The target, an HNH endonuclease from the Streptomycetaceae, is represented by this sequence: MTADDGRPENQWPVPPPWMWGCPECVRLYRRMKRVQEETDERRRSGDRGVDHDPLDSMIGSRIRLARHLVTGHREHLPDWTPGCERCAWHHRILDTSPEPRHPGGAAAMVAAEHRAFHLFVPPRVVGLM

The starting design is a minibinder of 63 residues: NIIKELEDEAIEQFITGGAEKLYKRIKKLLKKNGDKFSTDELFTVYFYLYVLKELIKERKAAA

Computed backbone of the complex, before any changes:
Amino acid sequence: MTADDGRPENQWPVPPPWMWGCPECVRLYRRMKRVQEETDERRRSGDRGVDHDPLDSMIGSRIRLARHLVTGHREHLPDWTPGCERCAWHHRILDTSPEPRHPGGAAAMVAAEHRAFHLFVPPRVVGLM
Amino acid sequence: NIIKELEDEAIEQFITGGAEKLYKRIKKLLKKNGDKFSTDELFTVYFYLYVLKELIKERKAAA
């Protein structure tokens, strides 16, 4: 598969200016893009790692950036995105969780990380995460 | 549809606390059938593994 096909849902969002003013955001974003490029190269060359899938590394690098955004840039996190079924999925889990709903709980953290993905992950892929 | 089944089970496990069993089942499914999943399906499955792992860690830390 070649590069981005121009469809809006497949395009990487342009990071907001405040992200480029934070050295940690820049470092994590660049690392994420590097991991993405390495994974794309392996899949183009036909490499397959069924038991140690390089997709795990791609997801991990996105999670690290999202977690930084949640812990260090909370005021910039978007609200739930209307029409995003994954947003609805996370919201339902928070509403139905039997555990206390404190800000540091795993369900709350994962939901906040999902909201952060909307800032820097292509829309089609955010719908999978 | 295996992805829909996993989605339904993930919601149930968040509610009932069976996250470790589901985590292990998904790991076995990937080991046995991982080459049969599309890239989109793999993304979804790996993300569910991440969510389940966070729940498992939280429960162990709450002891």
């Amino acid at each position: 598969m070649t590069a981005d096909d121009g469809r809006p849902e497949n395009q990487w969002p342009v990071p907001p200016p405040w992200m480029w003013g934070c050295p940690e955001c820049v470092r994590l974003y660049r690392r994420m893009k590097r991991v993405q490029e390495e994974t794309d190269e392996r899949r183009r060359s036909g490499d397959r790692g069924v038991d140690h899938d390089p997709l795990d590394s791609m997801i991990g690098s996105r999670i690290r950036l999202a977690r930084h955004l949640v812990t260090g840039h909370r005021e910039h996190l978007p609200d739930w995105t209307p029409g995003c079924e994954r947003c609805a999925w996370h919201h339902r889990i928070l509403d139905t969780s039997p555990e206390p709903r404190h800000p540091g709980g795993a369900a709350a953290m994962v939901a906040a990380e999902h909201r952060a993905f909307h800032l820097f992950v292509p829309p089609r892929v955010v719908g999978l995460m | 549809n295996i992805i829909k089944e996993l989605e339904d089970e993930a919601i149930e496990q968040f509610i009932t606390g069976g996250a470790e069993k589901l985590y292990k089942r998904i790991k076995k499914l990937l080991k046995k059938n991982g080459d049969k999943f599309s890239t989109d399906e793999l993304f979804t499955v790996y993300f569910y593994l991440y969510v389940l792992k966070e729940l498992i860690k939280e429960r162990k830390a709450a002891a």

The site is mostly helical. The binder's third helix lies across target residues L55, I59, I63, V110, L128 and M129, a hydrophobic surface accompanied by the charged target side chains D53, D56, R67 and R124. The binder's first helix meets a smaller patch around target W89 and I93. All structures and all effects of mutations described here are computed predictions, not measurements. Each variant is compared with the working design, the best sequence up to that point.

The first mutation is Y to V at position 46, in the binder's third helix, where the tyrosine rests against target D53, L55, D56 and I59. The change seems to do nothing to predicted binding. Valine still reaches target D56 and I59, which suggests that the ring's additional contacts contribute little. The starting sequence remains the working design.

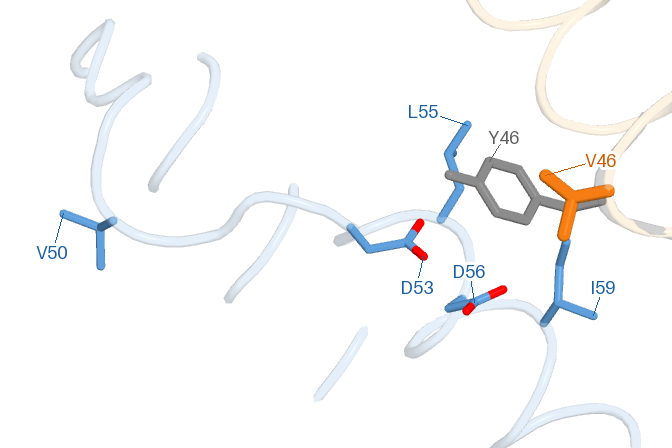
Y to V at binder position 46, with the old side chain in gray, the new one in orange and target V50, D53, L55, D56 and I59 in blue. Throughout, dashed lines are the polar contacts of just the one model drawn; the text counts only contacts that most of the models share.

Farther along that helix comes E to D at position 58. The glutamate touches target G105 and A106 and hydrogen-bonds to the latter's backbone. The point to note is that shortening it leaves the modelled interaction about as strong. Aspartate touches only target A106, without the hydrogen bond, and binder E54 loses its salt bridge to target R67. These losses appear tolerable in this setting, and the working design is unchanged.

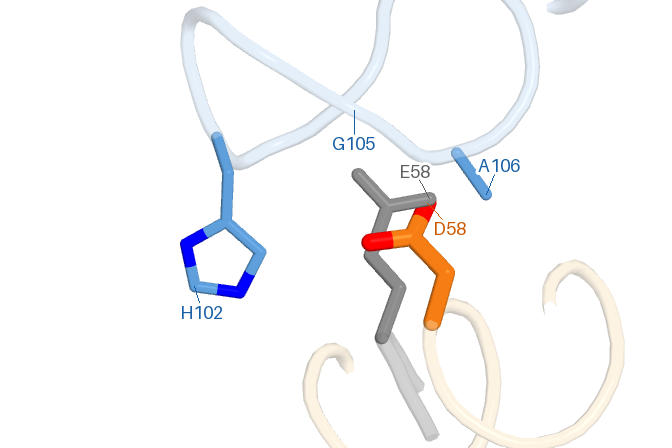
E to D at binder position 58, beside target H102, G105 and A106.

The next variant changes F to Y at position 47, a third-helix ring that lies against target F117 and M129. It is predicted to gain a great deal of affinity. Tyrosine touches target H90 and M129, hydrogen-bonding to the histidine and to the methionine's backbone. The added hydroxyl probably satisfies polar groups that phenylalanine cannot, while the ring preserves hydrophobic contact. Y47 enters the working design.

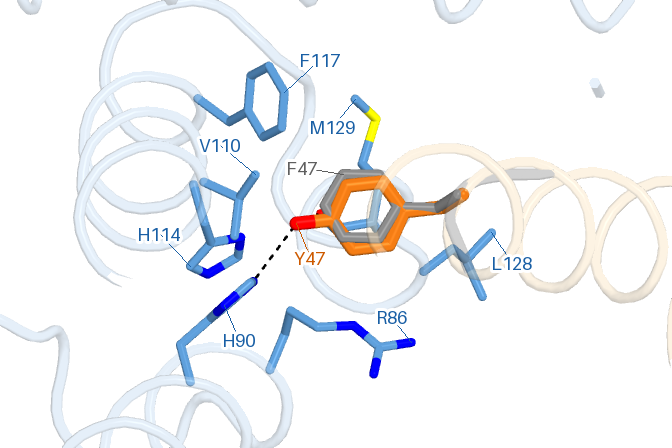
F to Y at binder position 47, among target residues including H90, F117 and M129.

In the first helix, I to W at position 11 replaces a side chain that touches target W89, R92 and I93. This change seems to help predicted binding. Tryptophan contacts only target R92 in this model, so its own contacts do not explain the gain. Elsewhere, binder L30 meets target V50, and binder D35 and F37 form backbone hydrogen bonds with target R48 and R43, although binder E7 loses its backbone bond to target W89. The larger residue may alter how the binder sits. W11 is carried forward.

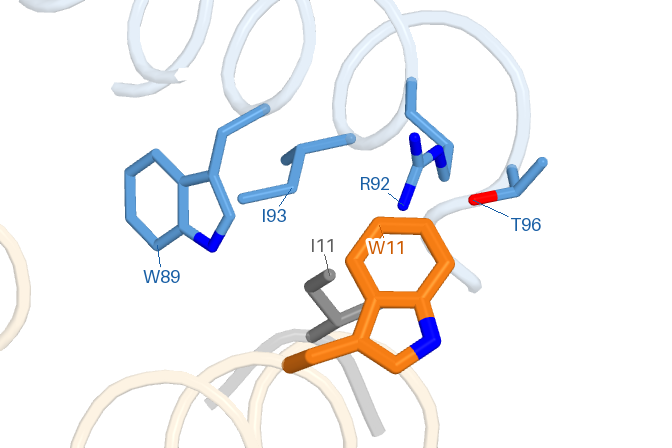
I to W at binder position 11, with target W89, R92, I93 and T96.

Back in the third helix, K to R at position 53 alters a residue that forms a salt bridge with target D53. What matters here is that the computed strength of the interaction stays about level. Arginine preserves the bridge and adds contact with target P54. Either positive side chain apparently serves opposite the aspartate, and the working design keeps lysine.

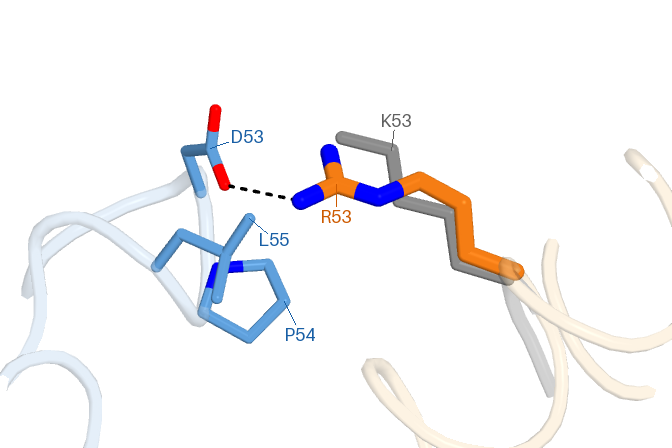
K to R at binder position 53, near target D53, P54 and L55.

The mutation A to V at position 10 enlarges a first-helix residue that only grazes target W89. This variant is expected to gain affinity. Valine settles against that tryptophan, plausibly because its branched side chain fills space that a methyl group leaves open. Binder E7 regains its backbone bond to target W89, binder F14 trades target W89 for A107, and binder I15 reaches target T96, while the backbone bonds from binder D35 and F37 disappear. V10 joins the working design.

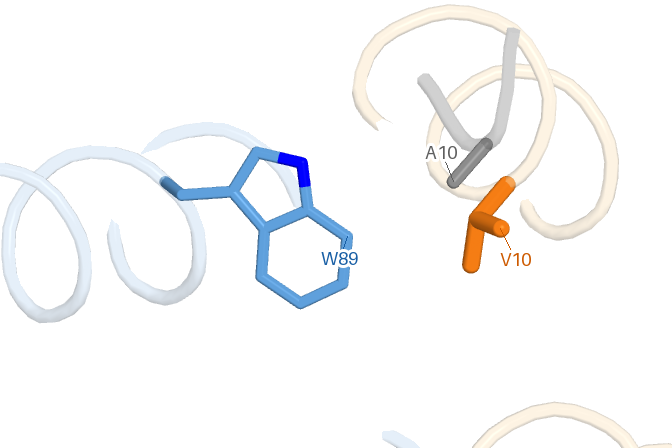
A to V at binder position 10, next to target W89.

With Y to K at position 46, a positive charge replaces a ring that now touches target L55 and D56. The change seems to make little difference to predicted binding. Lysine forms salt bridges with target D53 and D56 and lies along L55 and I59. The cost of drawing charged groups out of water may offset the new attractions. Tyrosine stays.

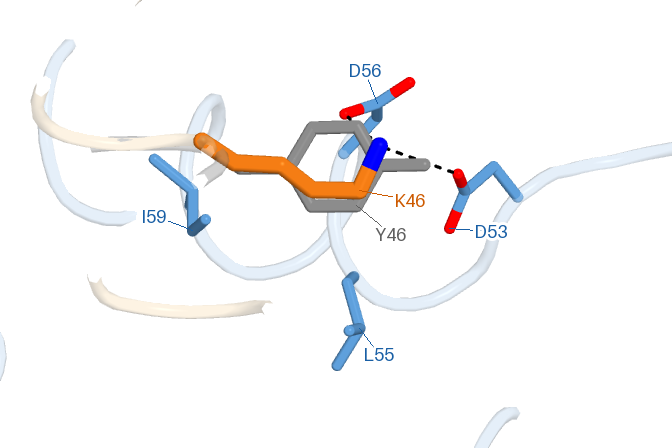
Y to K at binder position 46, with target D53, L55, D56 and I59.

Next is E to W at position 54, where the third-helix glutamate forms a salt bridge with target R67 and touches V110. The thing to know about this mutation is that it greatly weakens the predicted interaction. Tryptophan contacts target A106, M109 and V110 but cannot supply the salt bridge. The likely penalty is the loss of a charge partner for the arginine, compounded by the difficulty of fitting a large ring. The variant is set aside.

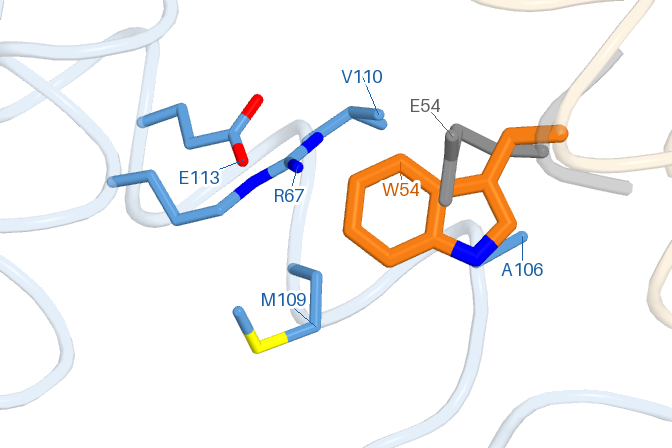
E to W at binder position 54, with target R67, A106, M109, V110 and E113.

The mutation E to L at position 54 replaces the same partner of target R67 and V110 with a smaller hydrophobic residue. This variant is predicted to lose affinity, though less severely. Leucine touches only target M109. Both replacements suggest that this spot prefers a carboxylate to a hydrophobic group. The salt bridge may not be the whole reason, however, since it vanished without evident cost when binder position 58 was aspartate. The working design keeps E54.

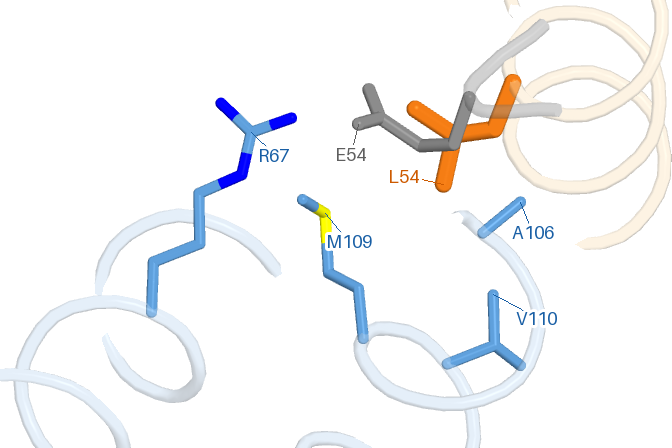
E to L at binder position 54, with target R67, A106, M109 and V110.

Near the start of the third helix, D to I at position 40 changes a residue that pairs with the charge of target R124 and touches L128. The change seems to hurt predicted binding. Isoleucine contacts both target residues, but the salt bridge is gone, as is the hydrogen bond from binder T44 to the backbone of target L128. Nonpolar contact apparently cannot repay those losses, and aspartate stays.

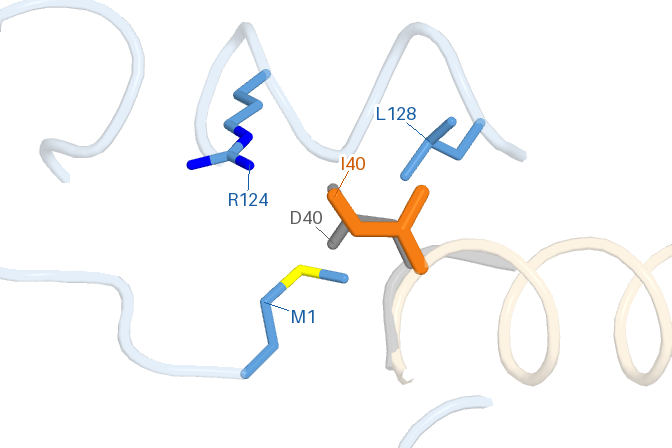
D to I at binder position 40, near target M1, R124 and L128.

The mutation Y to F at position 46 removes the hydroxyl from the ring beside target L55 and D56. The main observation is that modelled binding is essentially unaltered. Phenylalanine retains contact with target L55, and a salt bridge appears elsewhere between binder K4 and target E85. Together with valine and lysine, this suggests a position with little preference for a particular chemistry. The working design keeps Y46.

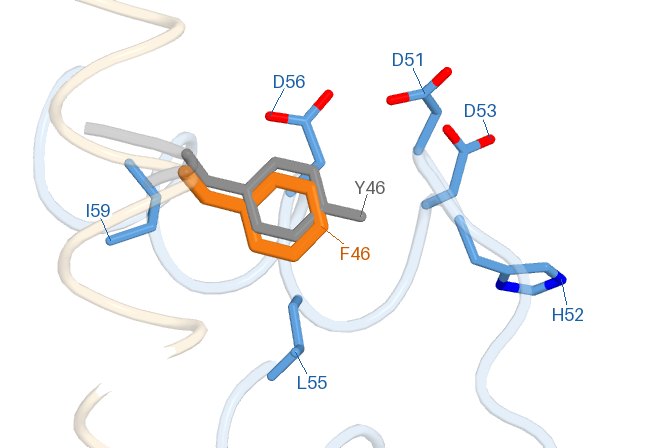
Y to F at binder position 46, with target residues including D53, L55, D56 and I59.

Its neighbor changes next, Y to L at position 47. The tyrosine hydrogen-bonds to target H90 and the backbone of M129, and also rests against that methionine. The variant is expected to lose affinity. Leucine touches target R86 and M129, but its side chain cannot form hydrogen bonds. Since tyrosine outperforms both leucine and phenylalanine, a hydroxyl held at the end of a rigid ring is probably what suits this spot. Binder Y47 is retained.

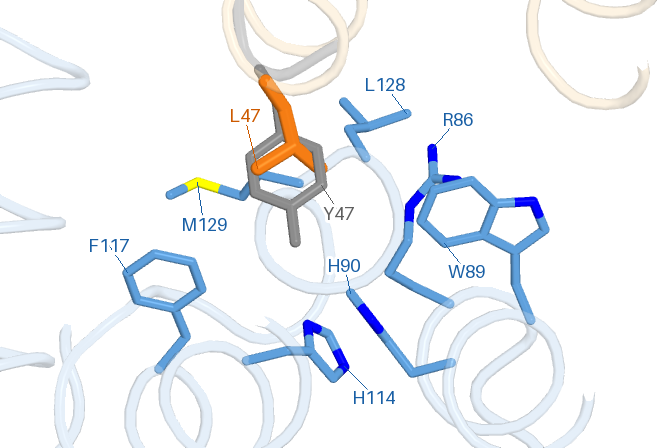
Y to L at binder position 47, among target residues including R86, H90, F117 and M129.

One helical turn earlier, F to V at position 43 shrinks a side chain that currently contacts target M1, L55, M58 and I59. This change seems to improve predicted binding. Valine sits against target I59 and L128, while binder K57 comes close to the like charge of target R67. The contacts offer no clear explanation, although a compact side chain may let the helix seat more comfortably. V43 is carried forward.

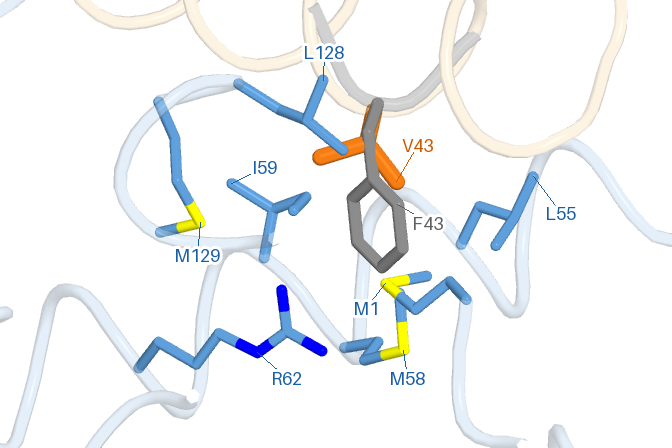
F to V at binder position 43, with target residues including M1, L55, M58, I59 and L128.

The mutation D to E at position 40 lengthens the acidic residue that bridges to target R124 and touches L128. The notable point is that the predicted interaction holds steady. Glutamate preserves both the bridge and the leucine contact. Set beside the isoleucine variant, this implies that negative charge matters more than exact length. The working design keeps D40.

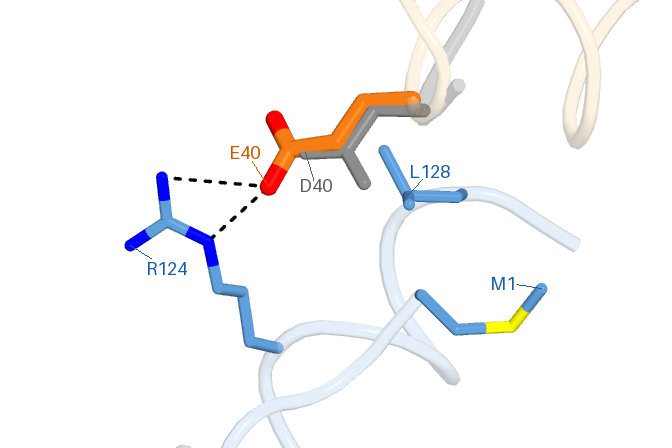
D to E at binder position 40, near target M1, R124 and L128.

In the middle of the third helix, Y to T at position 50 replaces a residue that lies against target I63 and V110 and hydrogen-bonds to R67 and E113. This variant is predicted to lose affinity. Threonine retains only the contact with target I63. It too has a hydroxyl, but is presumably too short to deliver it to the same partners or to cover the same hydrophobic surface. Tyrosine stays.

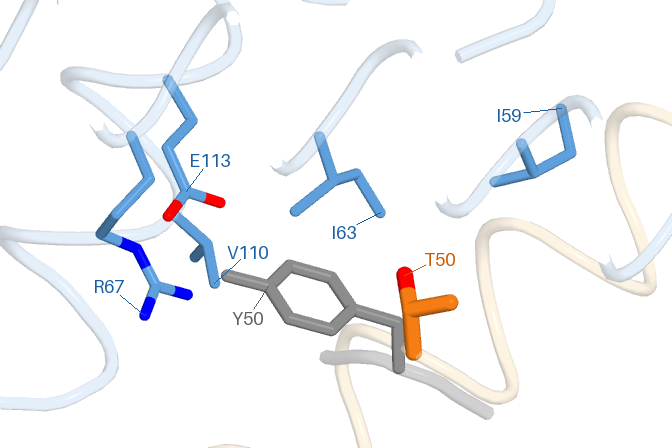
Y to T at binder position 50, with target I59, I63, R67, V110 and E113.

The mutation V to G at position 10 removes a side chain that leans on target W89. The change seems to harm predicted binding. Glycine makes no consistent contact with the target, binder E7 loses its hold on target W89, and binder F14 leaves target A107. As in the comparison with alanine, filling the space beside the tryptophan appears useful, and glycine's flexibility may also unsettle the helix. The working design keeps V10.

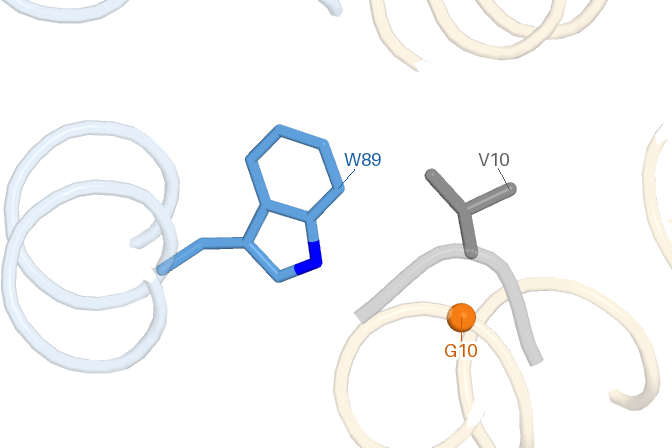
V to G at binder position 10, next to target W89.

With E to V at position 58, a nonpolar residue replaces a glutamate that touches target G105 and A106, hydrogen-bonds to the latter's backbone and sits near the like charge of target E99. The thing to know is that computed binding remains much the same. Valine keeps only the contact with target A106. Relief of repulsion might balance the lost bond, but the similar result with aspartate suggests that this position simply contributes little. Glutamate stays.

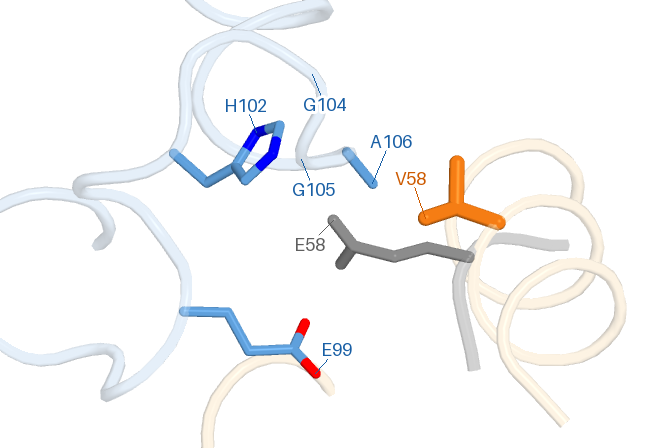
E to V at binder position 58, beside target E99, H102, G104, G105 and A106.

The best design overall combines A to V at position 10, I to W at position 11, F to V at position 43 and F to Y at position 47. It is predicted to bind far better than the starting design, and its interface is modelled with confidence. Its sequence is: NIIKELEDEVWEQFITGGAEKLYKRIKKLLKKNGDKFSTDELVTVYYYLYVLKELIKERKAAA

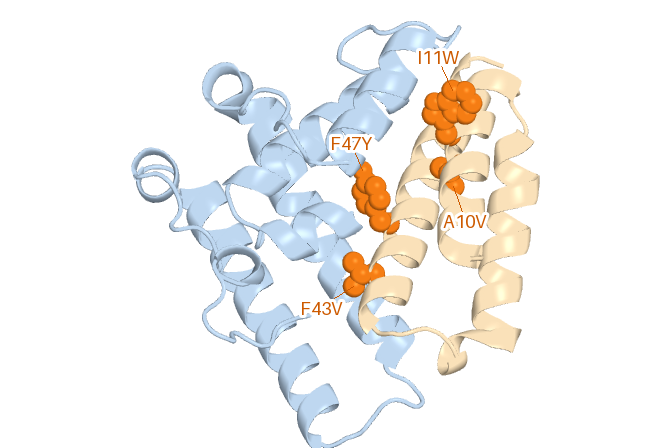
The final complex, with the target in pale blue, the binder in pale orange and the side chains that differ from the start as orange spheres.

Against this target, the predictions favor a third helix that combines hydrophobic contact with well-placed polar groups. Tyrosine at binder position 47 reaches target H90 and the M129 backbone, and tyrosine at position 50 reaches target R67 and E113. Acidic residues flank them: aspartate or glutamate at binder position 40 faces target R124, and glutamate at position 54 faces target R67. At binder position 43, a compact valine is preferred to phenylalanine. On the first helix, the favored residues are valine at position 10, against target W89, and tryptophan at position 11, which touches target W89, R92 and I93 in the final model.

Binder positions 46 and 58 tolerate varied side chains, and position 53 accepts lysine or arginine. The predictions argue against hydrophobic replacements for the acids at binder positions 40 and 54, especially a bulky one at 54, against shortening the tyrosines at 47 and 50, and against glycine at 10.